# Tuning a minibinder against an Odoribacteraceae amidohydrolase

The starting design is a 92-residue minibinder that lays two β-strands against an amidohydrolase from Odoribacteraceae.

Target sequence: MSLRKIAANYIFVPGYPLVKNGYVVLENGRIADVVDTGGVIQEIQGLEFYGGMLVTDMLLTMKIKLPPEGELIPFLEEIYTRFHSVPQGIALLKGADLPRLAFRPGTCLERLL

Starting binder: GEEEELFPVLLMFKAGSKKRESSLKFHGENGETLVLKVKPYEDKDGKYKADVTIKVENADKRTVREEDTTVEYDKENNQLTVHITIRIRSLQ

Modelled complex:
């Protein structure tokens, strides 16, 4: 059994509301929980901290193309409607305009190992 | 650019503990690796404060700094709460 806790600036994964500065619990590579820590990063043993937004890794698996501009959340919500029954891991969305929650031309995805 | 990353950190310590150092590792979007070390202490006037050190690797063209550090003492639980904001942003 593999357990990881990964924190980021934002978390937006299927089945959970948008969380700022929380963390995701992964069990055997799959999302098991999203923890809202009140908008702050807390010291928890084994917690990994990343700048960016945690999203589903199915975006990589399905080779979804990211737009060069536009709002992150409406885009992700539309995509997540398509994937609502699949067990999912996480990826890190990097290079977005996080204060505005918007895409930039250089926005990309990285699967977290 | 205008990009920035904020890590609002909350650490809790038992007041008076001699083993009062926390060390946290952060990964910035551009490959920065940050190690935050926090050591609470009591000054000569009996006020709780914190020494904060950030060591940074691979901070190409971006600055890293600690901001807005505060220390609050919760007498009911004999606990210190240290709030720190780490900011990574482009040089412009």
């Amino acid at each position: 059994m593999s357990l990881r806790k990964i924190a980021a600036n934002y978390i937006f994964v299927p089945g959970y509301p948008l969380v700022k500065n929380g963390y995701v619990v992964l069990e055997n590579g799959r999302i098991a929980d999203v923890v809202d820590t009140g908008g702050v990063i807390q010291e928890i043993q084994g917690l990994e901290f990343y700048g960016g937004m945690l999203v589903t890794d199915m975006l990589l698996t399905m080779k979804i193309k990211l737009p060069p501009e536009g709002e992150l959340i409406p885009f992700l919500e539309e995509i997540y409607t398509r994937f609502h029954s699949v067990p999912q891991g996480i990826a890190l969305l990097k290079g977005a305009d996080l204060p505005r929650l918007a895409f930039r031309p250089g926005t990309c995805l990285e699967r977290l190992l | 650019g205008e990009e920035e990353e904020l890590f609002p950190v909350l650490l809790m310590f038992k007041a008076g503990s001699k083993k009062r150092e926390s060390s946290l590792k952060f990964h910035g979007e551009n490959g920065e690796t940050l190690v935050l070390k926090v050591k609470p202490y009591e000054d000569k006037d009996g006020k709780y404060k914190a020494d904060v050190t950030i060591k940074v690797e691979n901070a190409d063209k971006r600055t890293v700094r600690e901001e807005d550090t505060t220390v609050e003492y919760d007498k009911e639980n004999n606990q210190l709460t240290v709030h720190i904001t780490i900011r990574i942003r482009s040089l412009q």

The binder's first strand follows a target loop, with P8 and L10 making backbone hydrogen bonds to the target's I41. On its second strand, H27 pairs with the backbone of the target's F49 and G51. Binder residues F7, L24 and F26 cover the greasy patch formed by I41 and F49, while S22 hydrogen-bonds to the target's E43 and E3 forms a salt bridge with the target's R104.

All structures and outcomes here are computed, and none has been tested in the lab. Each variant is compared with the parent sequence, the best design so far, and its substitutions are kept only if it is superior.

## 1. Positions 12 and 57

With M to K at position 12 and E to I at position 57, predicted affinity rises, and both are carried forward. Neither position holds a steady contact with the target before or after, so the contacts don't explain the gain.

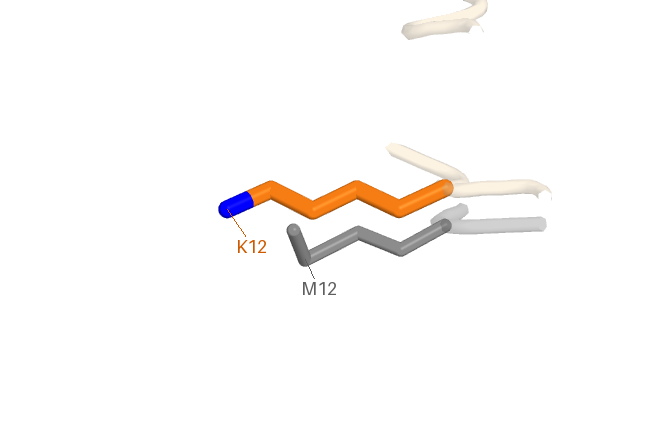
M to K at position 12, with no target residue near enough to draw; close-ups show old side chains in gray, new ones in orange and target residues in blue. Throughout, dashed lines are the polar contacts of just the one model drawn; the text counts only contacts that most of the models share.

## 2. Position 29

Changing E to L at position 29 makes predicted affinity fall sharply. The loop glutamate rests against the target's G51 and G52 and has a backbone hydrogen bond with its K94. With leucine, no reliable binding arrangement emerges, suggesting that this spot prefers a polar side chain.

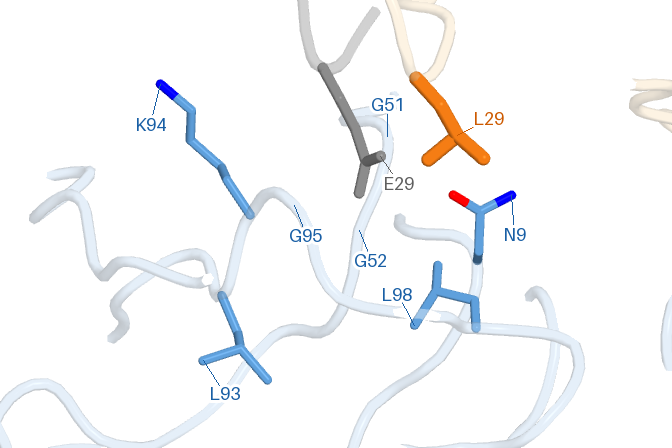
E to L at position 29, near target residues G51, G52, K94 and G95.

## 3. Positions 26 and 77

F to M at position 26, together with N to K at position 77, is far inferior by the score. The binder's F26 lies on the target's I41 and F49, whereas its N77 has no lasting contact. The variant cannot be placed with confidence. Flexible methionine may fit the patch poorly, though the lysine could also be responsible.

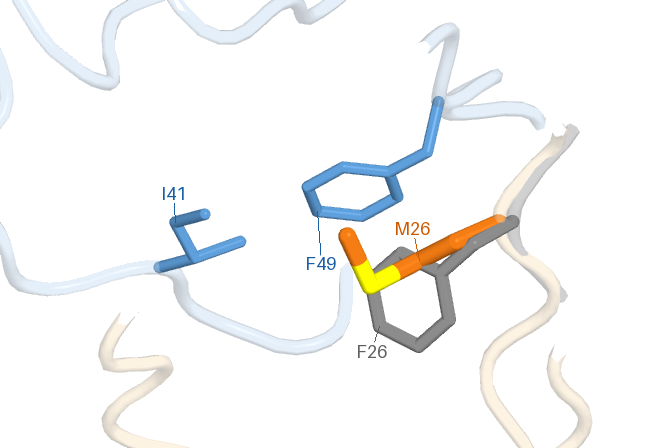
F to M at position 26, beside target residues I41 and F49.

## 4. Positions 10 and 24

Predicted affinity drops steeply with L to R at position 10 and L to I at position 24. Yet R10 keeps its contacts with the target's V40 and I41, I24 still meets the target's E43, and the binder's K19 gains a salt bridge to E43. The contacts leave this loss unexplained.

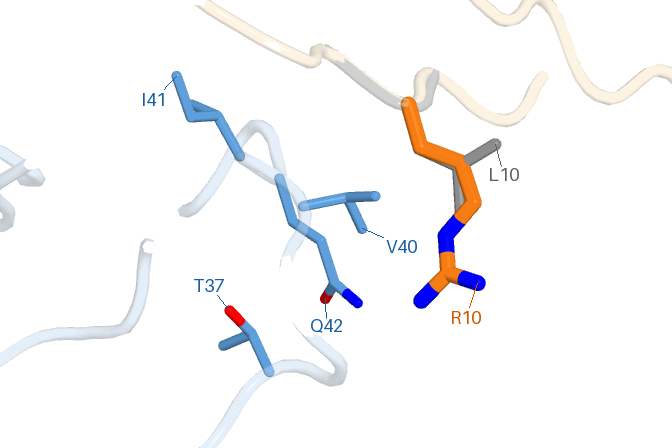
L to R at position 10, with target residues V40, I41 and Q42.

## 5. Positions 11 and 22

The variant with L to F at position 11 and S to R at position 22 is superior by the score and becomes the parent sequence. Where L11 only grazes the target's E43, phenylalanine rests against it. Arginine also leans on E43, replacing serine's hydrogen bond with a salt bridge.

The binder's L10 adds contact with the target's Q42 and a backbone bond to E43, and L24 reaches the target's L47, although contacts with the target's N9 and N21 disappear. A closer grip around E43 plausibly explains the gain, but neither substitution can claim it alone.

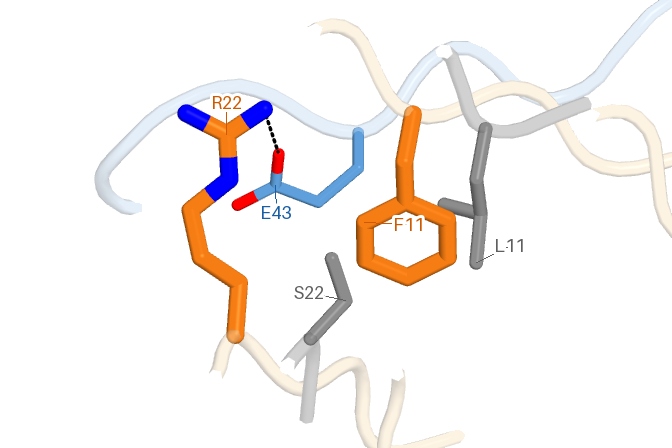
S to R at position 22 and L to F at position 11, around the target's E43.

## 6. Positions 12 and 26

Pairing K to E at position 12 with F to L at position 26 brings a large fall in predicted affinity. The binder loses K12's faint touch on the target's Q42, along with L10's contact there. Leucine 26 keeps the target's F49 but no longer reaches I41. The smaller side chain could be costly, as could a new negative charge near the loop carrying the target's E43.

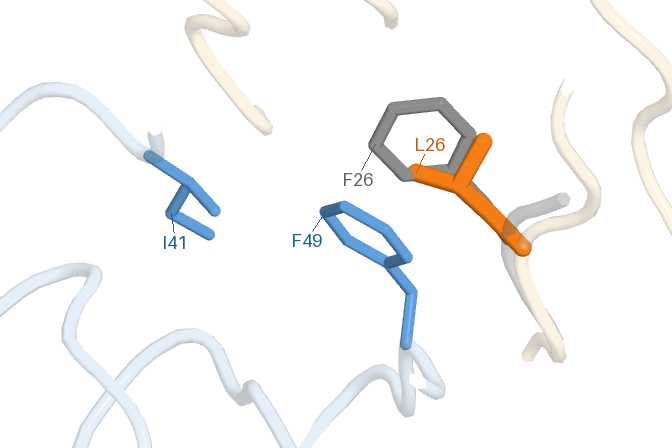
F to L at position 26, next to target residues I41 and F49.

## 7. Position 42

E to R at binder position 42 leaves predicted affinity essentially level. This third-strand site has no steady target contact with either residue, which probably explains why reversing its charge matters so little.

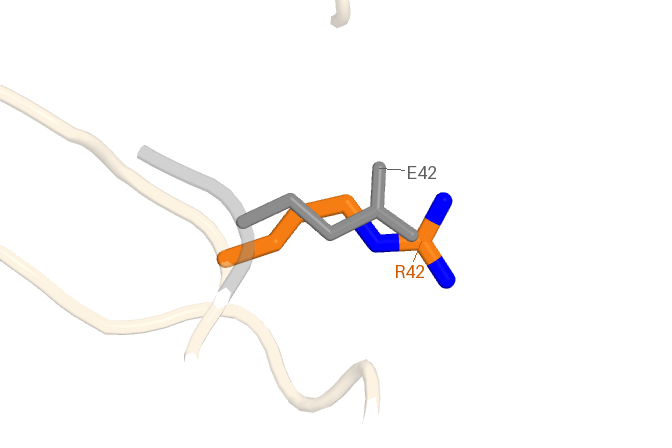
E to R at position 42, with no target residue close enough to show.

## 8. Positions 10 and 25

L to S at position 10 plus K to L at position 25 is inferior by the score. Serine preserves the backbone bonds to the target's I41 and E43 but gives up packing against Q42, while position 25 just skims the target's F49 either way. The lost packing is a likely cause, though it isn't tested separately.

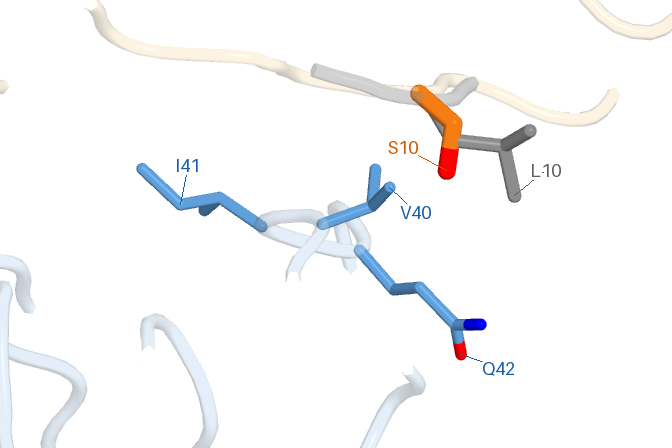
L to S at position 10, alongside target residues V40, I41 and Q42.

## 9. Position 28

Predicted affinity rises with G to L at position 28, which joins the parent sequence. Glycine makes no steady contact, leucine brushes the target's G51, and the binder's L24 now also rests on the target's E43. With so little new contact, the benefit may come from stiffening the second strand by removing a flexible glycine.

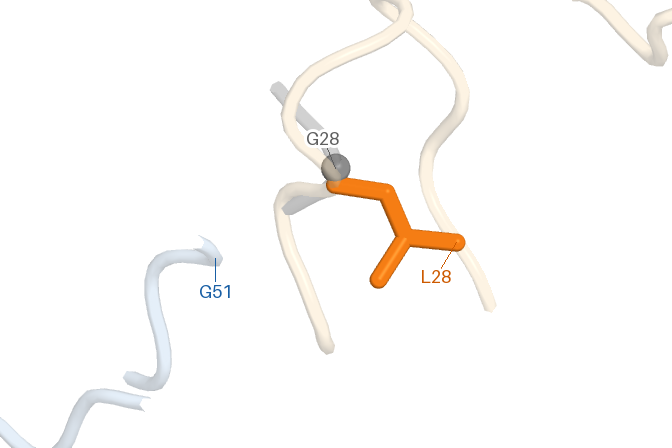
G to L at position 28, by the target's G51.

## 10. Positions 11 and 22

F to N at position 11 and R to K at position 22 give a variant that is much inferior by the score. Both original residues press against the target's E43, and without them the modelled placement becomes uncertain. Keeping a positive charge is not enough here; the aromatic ring, arginine's broad hydrogen-bonding tip, or both seem to matter.

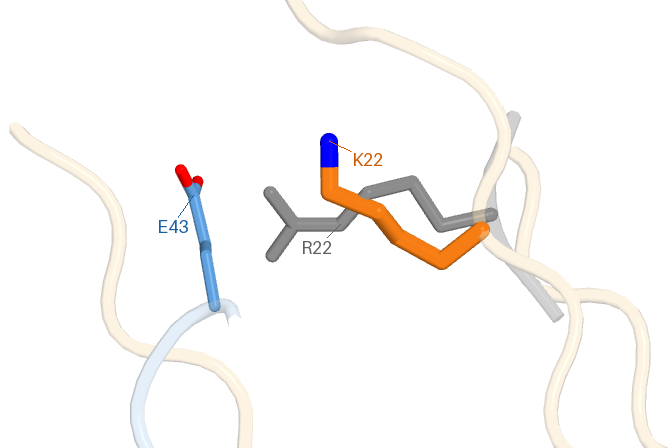
R to K at position 22, near the target's E43.

## 11. Positions 7 and 25

With F to L at position 7 and K to R at position 25, predicted affinity hardly moves. Leucine covers the target's I41 and F49 as phenylalanine does, and position 25 stays marginal. Elsewhere, the binder's I88 and R89 gain contacts with the target's P99 and G95, but R89 nears the like-charged target R104, E3 loses its salt bridge, and L10 leaves the target's Q42. These shifts may cancel out.

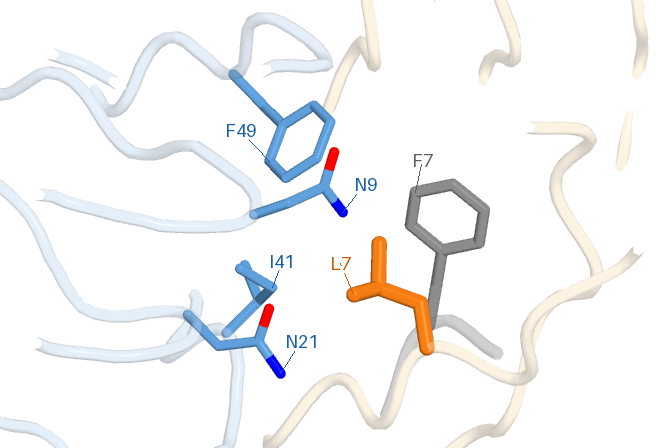
F to L at position 7, among target residues N9, N21, I41 and F49.

## 12. Positions 7 and 27

Combining F to D at position 7 with H to Q at position 27 sends predicted affinity far down, and no dependable complex is modelled. Aspartate would put a charge on the target's hydrophobic I41 and F49, a probable penalty. Glutamine could keep H27's backbone pairing in principle, but may not reproduce the ring's fit against the target's Y50.

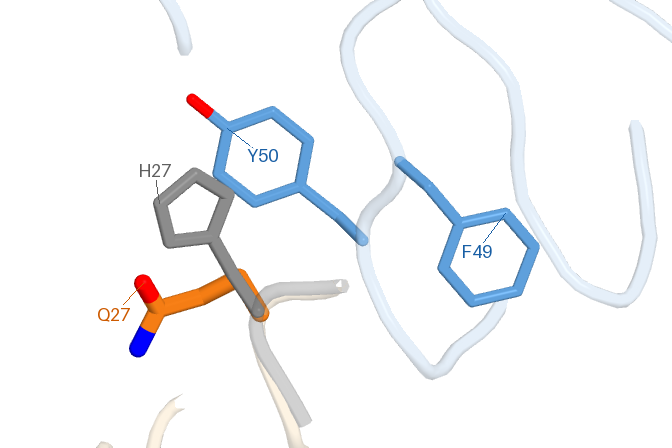
H to Q at position 27, with target residues F49 and Y50.

## 13. Positions 5 and 49

E to L at position 5 with K to R at position 49 is about equal to the parent sequence by the score. Leucine makes a new contact with the target's P99, while binder position 49 stays out of the interface. An extra peripheral contact apparently adds little.

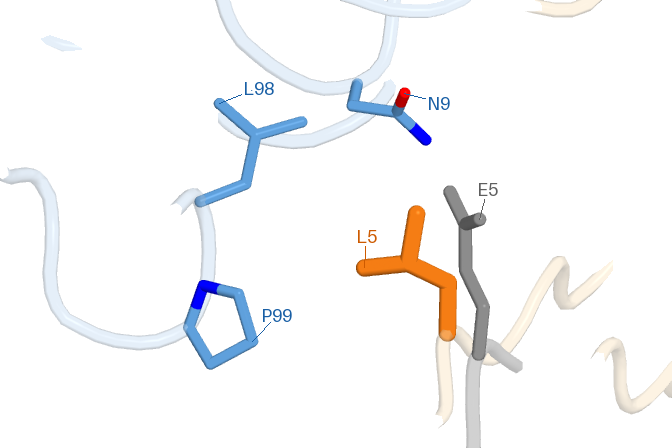
E to L at position 5, near target residues N9, L98 and P99.

## 14. Position 10

On its own, L to I at position 10 leaves predicted affinity roughly unchanged. Isoleucine retains the backbone bonds to the target's I41 and E43 and the packing on Q42, and adds V40. The two similar side chains appear interchangeable in this background.

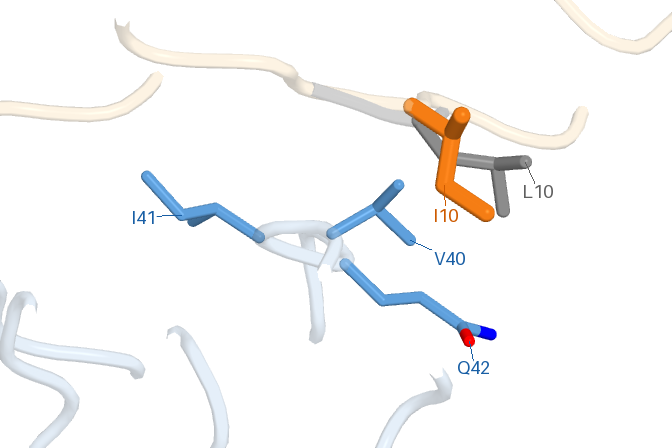
L to I at position 10, against target residues V40, I41 and Q42.

## 15. Positions 10 and 26

L to I at position 10, now with F to L at position 26, is superior by the score, and both enter the parent sequence. I10 again adds the target's V40, while L26 holds the target's F49 and lets go of I41.

Since isoleucine alone is neutral, leucine 26 makes the difference in this setting, though its contacts don't show why. That casts suspicion on E12 in variant 6, but the backgrounds also differ at positions 10 and 28.

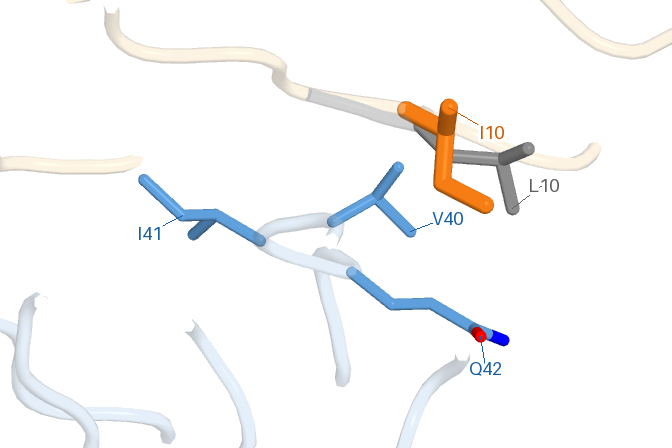
L to I at position 10, shown with target residues V40, I41 and Q42.

## 16. Positions 9 and 25

Predicted affinity falls a long way with V to K at position 9 and K to A at position 25, and the binder's placement is no longer trustworthy. V9 sits on the target's I41, while K25 only grazes its F49. A long, charged lysine on the hydrophobic patch is the likelier problem.

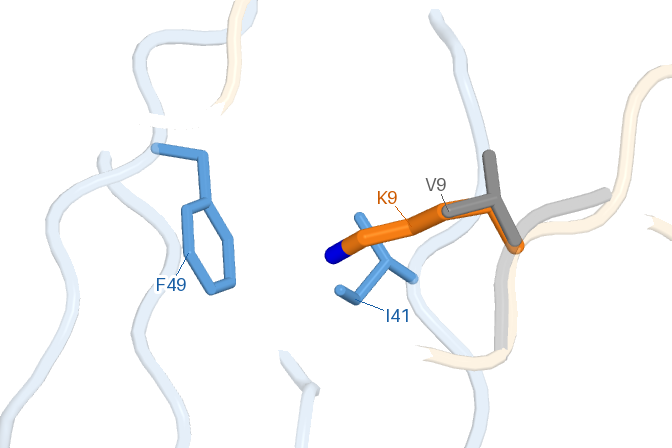
V to K at position 9, overlaid on the earlier design's pose with target residues I41 and F49.

## 17. Positions 9 and 24

The variant carrying V to A at position 9 and L to F at position 24 is far inferior by the score. Alanine scarcely reaches the target's I41, and phenylalanine keeps the target's L47 but loses E43. Too little bulk at one site, too much at the other, or both could spoil the fit.

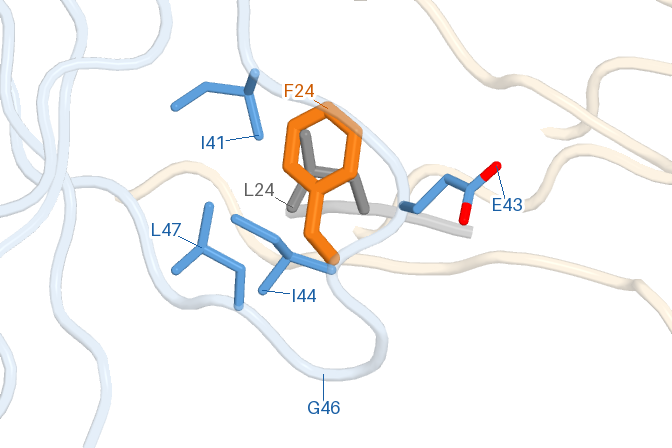
L to F at position 24, with target residues I41, E43 and L47.

## 18. Positions 11 and 24

F to L at position 11 alongside L to F at position 24 produces a steep fall in predicted affinity. L11 still meets the target's E43, and this time F24 keeps E43 but loses the target's L47. In neither variant does phenylalanine 24 span both residues as leucine does, although removing F11's ring may contribute here.

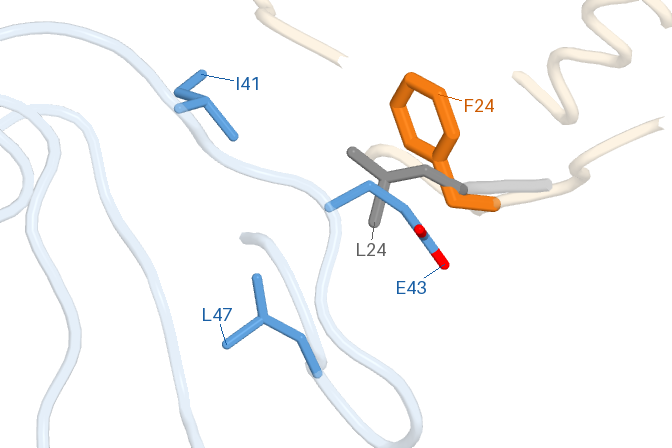
L to F at position 24, amid target residues I41, E43 and L47.

## The resulting design

Variant 15 is the best overall, far superior to the start by the score and with a confidently predicted interface. It carries I10, F11, K12, R22, L26, L28 and I57.

Final binder: GEEEELFPVIFKFKAGSKKRERSLKLHLENGETLVLKVKPYEDKDGKYKADVTIKVINADKRTVREEDTTVEYDKENNQLTVHITIRIRSLQ

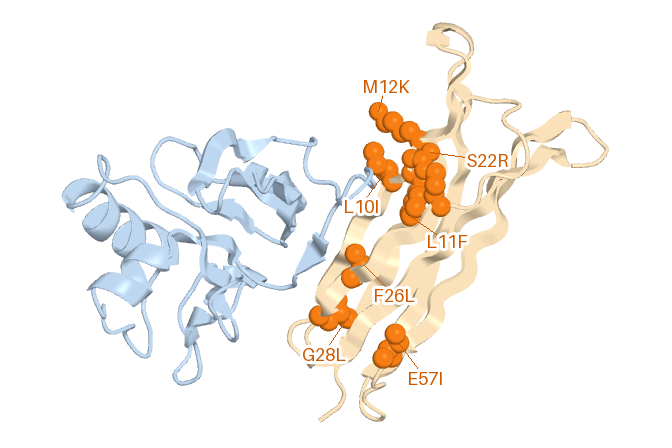
The final complex, with the target in pale blue, the binder in pale orange and side chains that differ from the start as orange spheres.

## What this target wants

The predictions favor two strands anchored by backbone hydrogen bonds, from binder positions 8 and 10 to the target's I41 and E43, and from position 27 to its F49 and G51. The target's I41 and F49 call for hydrophobic cover: phenylalanine or leucine at binder position 7, valine at 9 and, in the final background, leucine at 26.

Around the target's E43, the favored binder residues are phenylalanine at 11, arginine at 22 and leucine at 24, with isoleucine or leucine at 10. Along the second strand and the following loop, histidine at 27 is worth keeping, leucine beats glycine at 28, and glutamate beats leucine at 29.

The predictions discourage charges at binder positions 7, 9 and 10, an acid at 12, shrinking 9 or 10, and reshaping leucine 24, though all these warnings come from paired substitutions.